# Shaping an antibody interface against a CpXC domain

The target was a CpXC domain-containing protein from Bacteroidota, possibly a single domain of a longer chain.

Target sequence: MAKDYLCPICRGHLRVKNSILLSAKSKNNEKGLVFLNSEVGDYAVTTHSDFNIHEGEEYTFYCPICHAILNREENPHLVKIHLIEGNDKFDIYFSSLAGEKCTYKISDKSIEQIGPNANHYKQYFDVPEEYKKYL

The site combined the loop bearing the first cysteine pair, an acidic loop in mid-sequence, nearby strands and the partly helical C-terminal region. The binder was an antibody Fv, numbered sequentially along each chain.

Starting design: VH: EVQLVESGGGLVQPGGSLRLSCAASEINFSRYNLRWVRQAPGKGLEWVSDILTSGKIHYADSVKGRFSISRDNSKNTMYLQMSDLRAEDTAVYYCARGRFNSPSAMEVWGQGTTVTVSS VL: DIQMTQSPASLSASVGDRVTISCQASQDVYYQLNWYQHKPGRAPKLLIFDADDLRTGVPSRFSGSGSGTHFTLTISSLQPEDIATYYCLQTLRPPYTFGGGTKVEIK

All structures and binding effects described here were computed, not measured. Binder residues are marked heavy-chain or light-chain, and unmarked residues belong to the target.

## CDR-L1 and CDR-H3

Round 1 combined heavy-chain R99T with light-chain Y31Q. The arginine had only grazed Y131, while the tyrosine lay against C10 and R11. Once the pair was introduced, the predicted interaction weakened greatly. No reliable pose emerged, and the loss could not be assigned to either mutation.

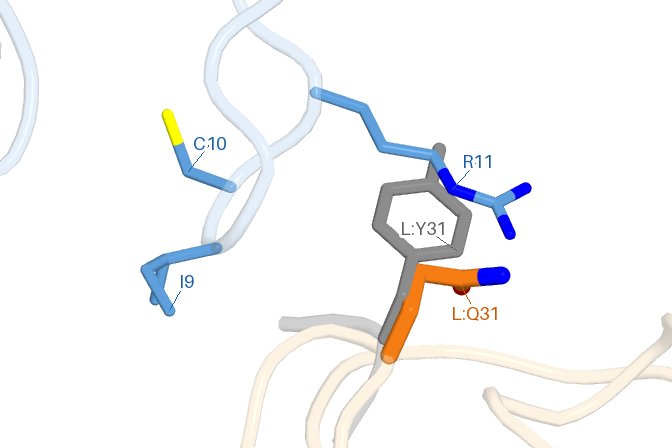
Light-chain Y31Q near I9, C10 and R11, with the old side chain gray, the new one orange and target residues blue. The close-ups each come from a single predicted structure, whose polar contacts are dashed; the discussion ignores those that don't recur across predictions.

Round 2 replaced the same residues, beside Y131 and the cysteine loop, with heavy-chain R99A and light-chain Y31N. This variant was predicted to bind far less strongly than the starting design. Its placement was also uncertain, leaving no new contacts to interpret.

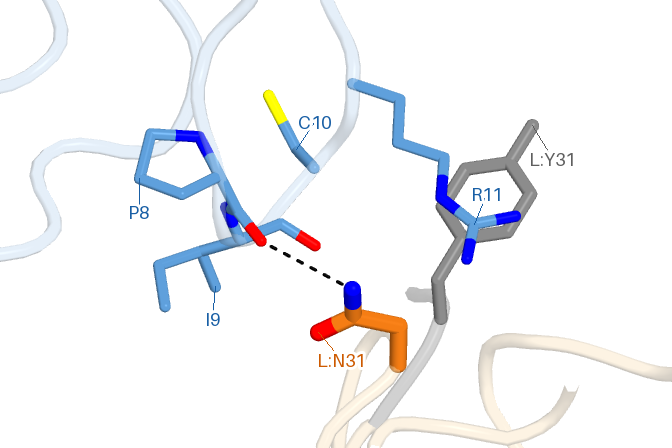
Light-chain Y31N near P8, I9, C10 and R11.

Round 3 paired heavy-chain T53S, at the fringe of E74, with heavy-chain F100I, which removed a ring resting on P128 and Y131. With these mutations, predicted affinity held roughly steady. The pose shifted, leaving the serine still just within reach of E74 and the isoleucine brushing R72, Y93 and V127. New contacts from heavy-chain R31 to Y124 and heavy-chain N33 to E74 may have offset the lost packing. Neither mutation was kept.

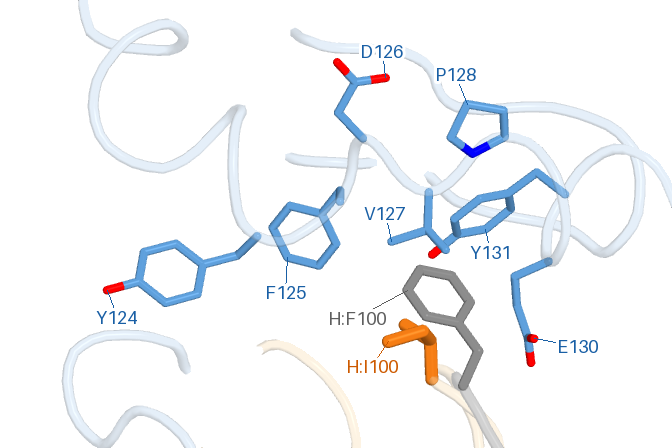
Heavy-chain F100I with the target stretch from Y124 to P128, plus E130 and Y131.

Round 4 tested light-chain Y31Q alone, replacing the ring against C10 and R11. The modelled complex was far less tight than the starting one. Again no dependable pose was found, so this mutation was enough to reproduce the loss in round 1. A broad aromatic face probably covered the cysteine and the arginine's aliphatic stem in a way that a flexible amide could not.

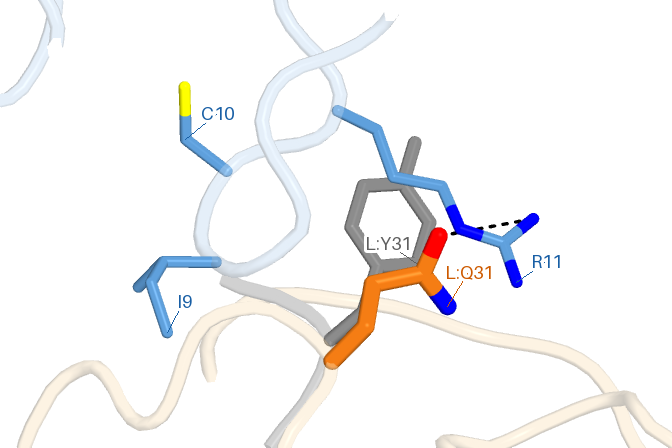
Light-chain Y31Q beside I9, C10 and R11.

## The acidic loop and the C-terminal region

Round 5 introduced heavy-chain H58Y in CDR-H2, where histidine had made no lasting target contact. Under this mutation, predicted binding was better. The tyrosine packed against E73 and hydrogen-bonded to it, while further hydrogen bonds formed from heavy-chain N33 to E74 and from heavy-chain S54 to the E73 backbone. The longer side chain apparently reached a carboxylate that histidine had missed. This became the best design so far.

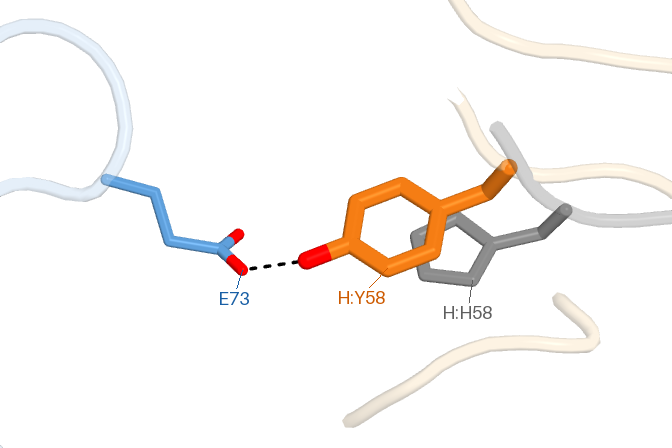
Heavy-chain H58Y beside E73.

Round 6 made heavy-chain R31N in CDR-H1. In the current pose, the arginine hydrogen-bonded to the Q123 backbone and formed a salt bridge with D126. Incorporating asparagine barely altered expected affinity. It bonded to the backbones of Q123 and D126, suggesting that the charge was dispensable. Heavy-chain F100 gained packing on F125, but heavy-chain S54 lost its bond to E73. The mutation was set aside.

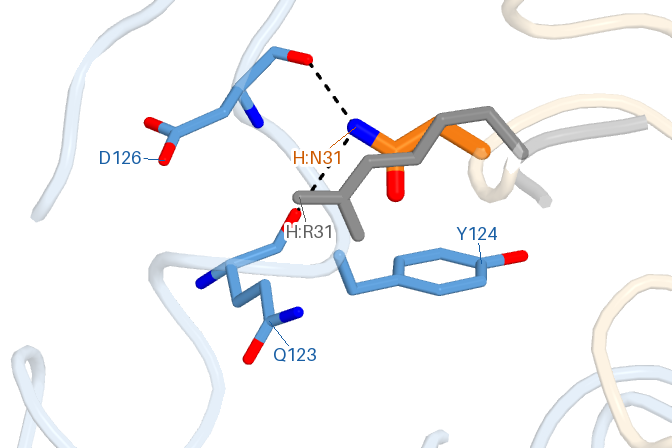
Heavy-chain R31N near Q123, Y124 and D126.

Round 7 combined heavy-chain R97I, removing a salt bridge to E130, with light-chain Y31D, replacing the ring on C10 and R11. Once both were introduced, the computed interaction weakened sharply. The binder had no trustworthy pose. The result fitted a need for the light-chain ring, even with a potential charge partner for R11 in its place, although the heavy-chain mutation could also have contributed.

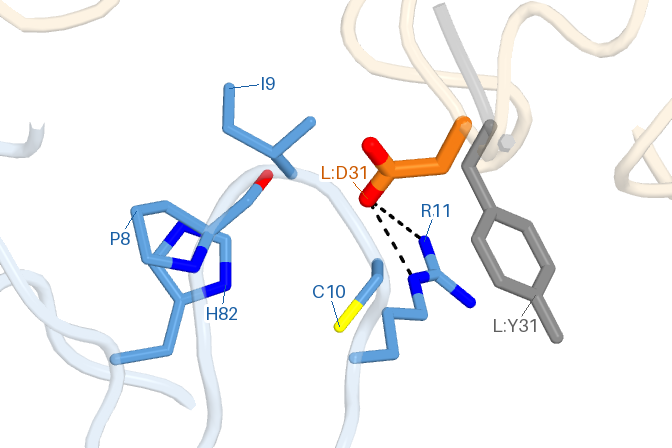
Light-chain Y31D near P8, I9, C10, R11 and H82.

Round 8 joined heavy-chain R31S, at the contact with Q123 and D126, to light-chain D50P, whose backbone hydrogen-bonded to R11. The variant was expected to bind about as strongly as the best design so far. Proline preserved the backbone bond, while serine only skimmed Q123. In a shifted pose, heavy-chain Y32 and R99 traded E130 and D108, respectively, for D126, and heavy-chain R97 left E130 and approached the like-charged K132. These changes seemed to balance, and neither mutation was retained.

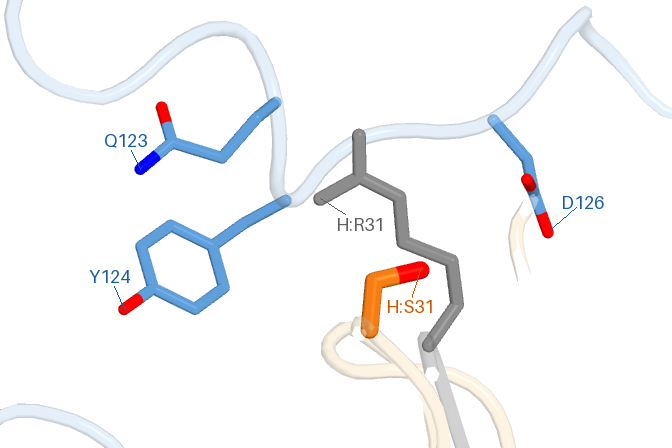
Heavy-chain R31S near Q123, Y124 and D126.

## The cysteine loop and the CDR-H2 surface

Round 9 made light-chain Y30H, altering a ring that lay on I9, C10 and C66. With this modification, predicted affinity stayed about level. Histidine retained I9 and C10 but not C66, so a smaller ring appeared sufficient. Tyrosine stayed in the design.

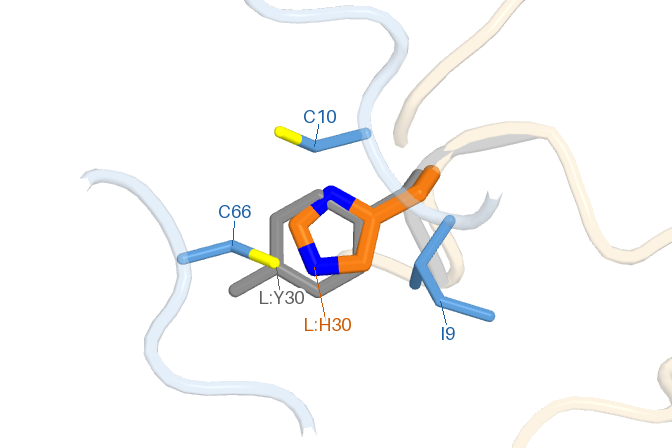
Light-chain Y30H near I9, C10 and C66.

Round 10 combined heavy-chain Y58D, replacing the tyrosine bonded to E73, with light-chain L92I, at the edge of I9. The modelled complex was less tight than the best design so far. Isoleucine remained peripheral, and aspartate made no persistent contact. Heavy-chain Y32, N33 and S54 lost hydrogen bonds, although heavy-chain R99 gained one to Y131. A short, negative side chain facing an acidic loop was the likelier cause, but the mutations were not separated.

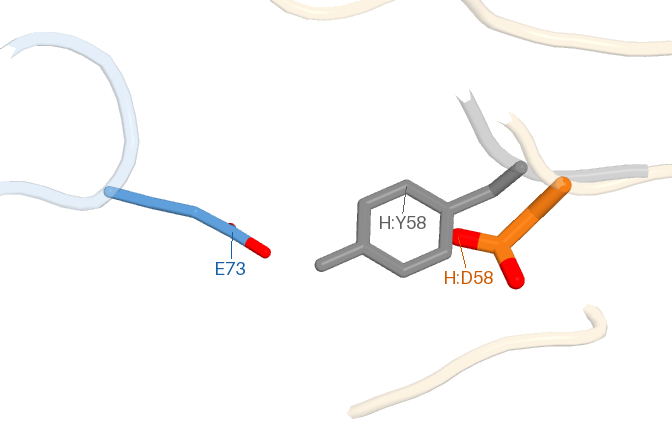
Heavy-chain Y58D beside E73.

Round 11 introduced heavy-chain L52R, where leucine rested against E73. Under this mutation, computed binding was worse. Arginine kept the packing and added a salt bridge to E73, but heavy-chain N33, S54 and Y58 all lost their hydrogen bonds to the acidic loop. The larger side chain probably disturbed its neighbours, costing more than the charge pair supplied.

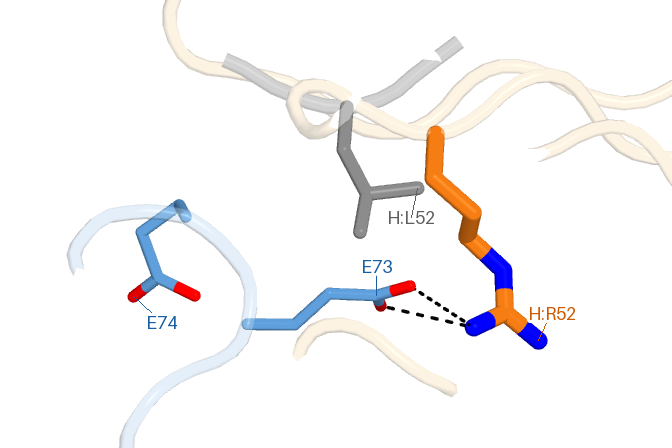
Heavy-chain L52R near E73 and E74.

Round 12 brought together heavy-chain R31N and T53S. The arginine had engaged Q123 and D126, and the threonine had lightly touched E74. Incorporating both raised expected affinity. Asparagine and serine made only glancing contacts with those same residues, while heavy-chain F100 gained packing on F125 and heavy-chain Y32 lost its bond to E130. The contacts did not clearly explain the gain. The asparagine had been neutral alone and the serine was never tested alone, so the credit belonged to the pair, which was carried forward.

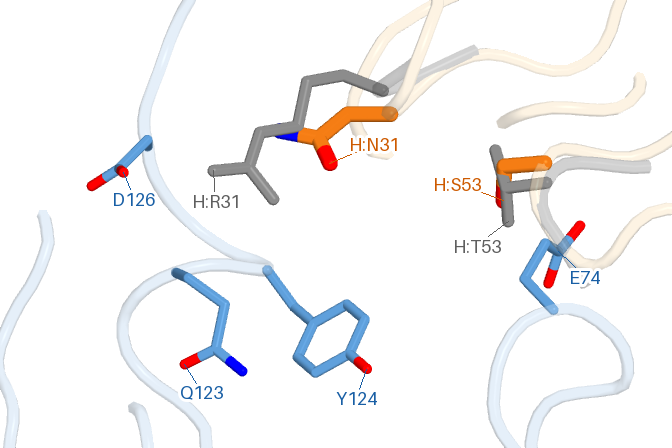
Heavy-chain R31N and T53S with E74, Q123, Y124 and D126.

## The base of CDR-H3 and the flanking loops

Round 13 made heavy-chain E107Y, replacing a glutamate hydrogen-bonded to Y131. Once it was introduced, the predicted interaction persisted essentially unaltered. The new tyrosine found no stable partner, implying that the original bond contributed little. The mutation was not kept.

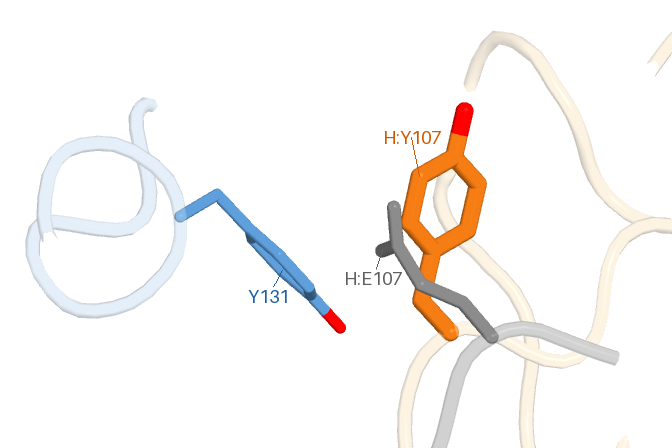
Heavy-chain E107Y beside Y131.

Round 14 introduced heavy-chain M106K, where methionine had no regular contact with the target. This variant was predicted to bind more strongly. Lysine packed against L135 and hydrogen-bonded to its backbone, plausibly because a long, positive side chain suited the target's C-terminal end. The pose also shifted: heavy-chain R99 bonded to the Y124 backbone, heavy-chain F100 moved from F125 to E74 and L78, and heavy-chain P103 left E74. The gain may therefore have been spread across the loop. This became the best design so far.

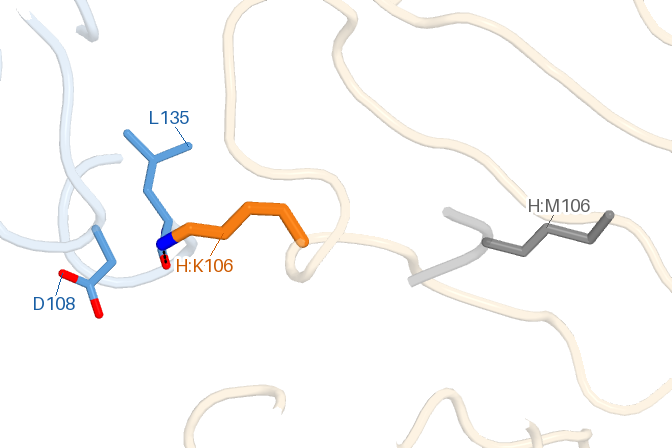
Heavy-chain M106K near D108 and L135, with the previous binder superimposed on the new pose.

Round 15 made heavy-chain L52F, replacing the leucine against E73. With this change, predicted affinity fell. Phenylalanine covered both E73 and E74, and heavy-chain N31, S54 and K56 gained contacts, but heavy-chain R99 lost its bond to the Y124 backbone. As with arginine, extra bulk here seemed to disrupt hydrogen bonding elsewhere.

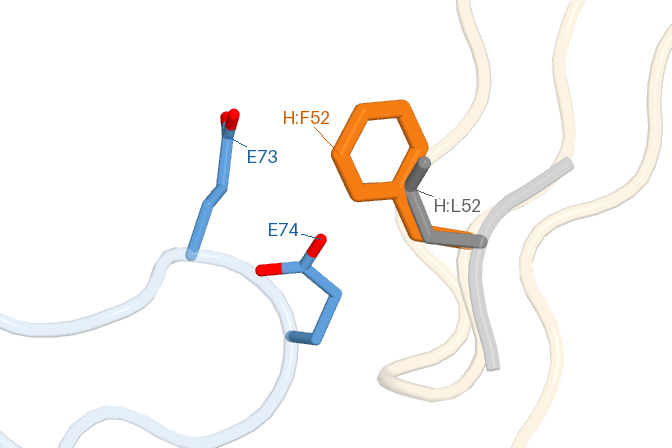
Heavy-chain L52F near E73 and E74.

Round 16 introduced light-chain Y30I at the contact with I9, C10 and C66. The modelled complex was less tight than the best design so far. Like histidine, isoleucine retained only I9 and C10. This time, however, light-chain Q32 also lost its packing on I9 and its hydrogen bonds to the P8 and I9 backbone. A flat ring probably accommodated that neighbour better than a branched side chain did.

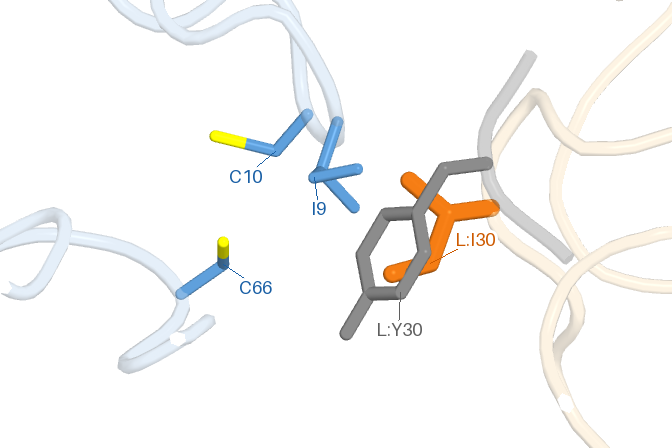
Light-chain Y30I near I9, C10 and C66.

## The assembled interface

The best design overall came from round 14 and carried heavy-chain R31N, T53S, H58Y and M106K, with the light chain unchanged. It was predicted to bind far better than the starting design, with a confidently modelled interface.

Final design: VH: EVQLVESGGGLVQPGGSLRLSCAASEINFSNYNLRWVRQAPGKGLEWVSDILSSGKIYYADSVKGRFSISRDNSKNTMYLQMSDLRAEDTAVYYCARGRFNSPSAKEVWGQGTTVTVSS VL: DIQMTQSPASLSASVGDRVTISCQASQDVYYQLNWYQHKPGRAPKLLIFDADDLRTGVPSRFSGSGSGTHFTLTISSLQPEDIATYYCLQTLRPPYTFGGGTKVEIK

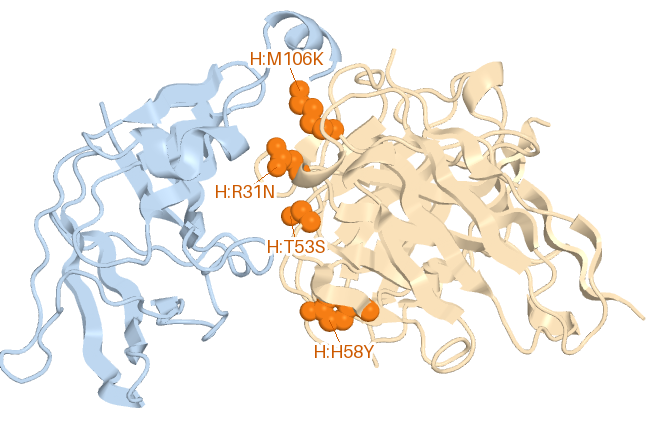
The final complex, with the target pale blue, the binder pale orange and side chains differing from the start shown as orange spheres.

At the cysteine loop, the predictions favored tyrosine at light-chain position 31 against C10 and R11, and a ring, either tyrosine or histidine, at light-chain position 30. Light-chain Q32 bonded to the loop's backbone, and light-chain D52 and D53 paired with R11 and K89, although these binder residues were never varied.

At E73 and E74, the predictions favored tyrosine at heavy-chain position 58 and the more compact leucine at 52, with asparagine at 31 and serine at 53 as a pair. Toward the C-terminus, they favored lysine at heavy-chain position 106 against L135, with heavy-chain R99, F100 and N101 gathered around Y124.

The changes to avoid were small polar replacements for light-chain Y31, a branched side chain at light-chain position 30, extra bulk at heavy-chain position 52 and, probably, a negative charge at heavy-chain position 58. In these models, an added contact was a poor trade when it cost neighbouring residues their hydrogen bonds.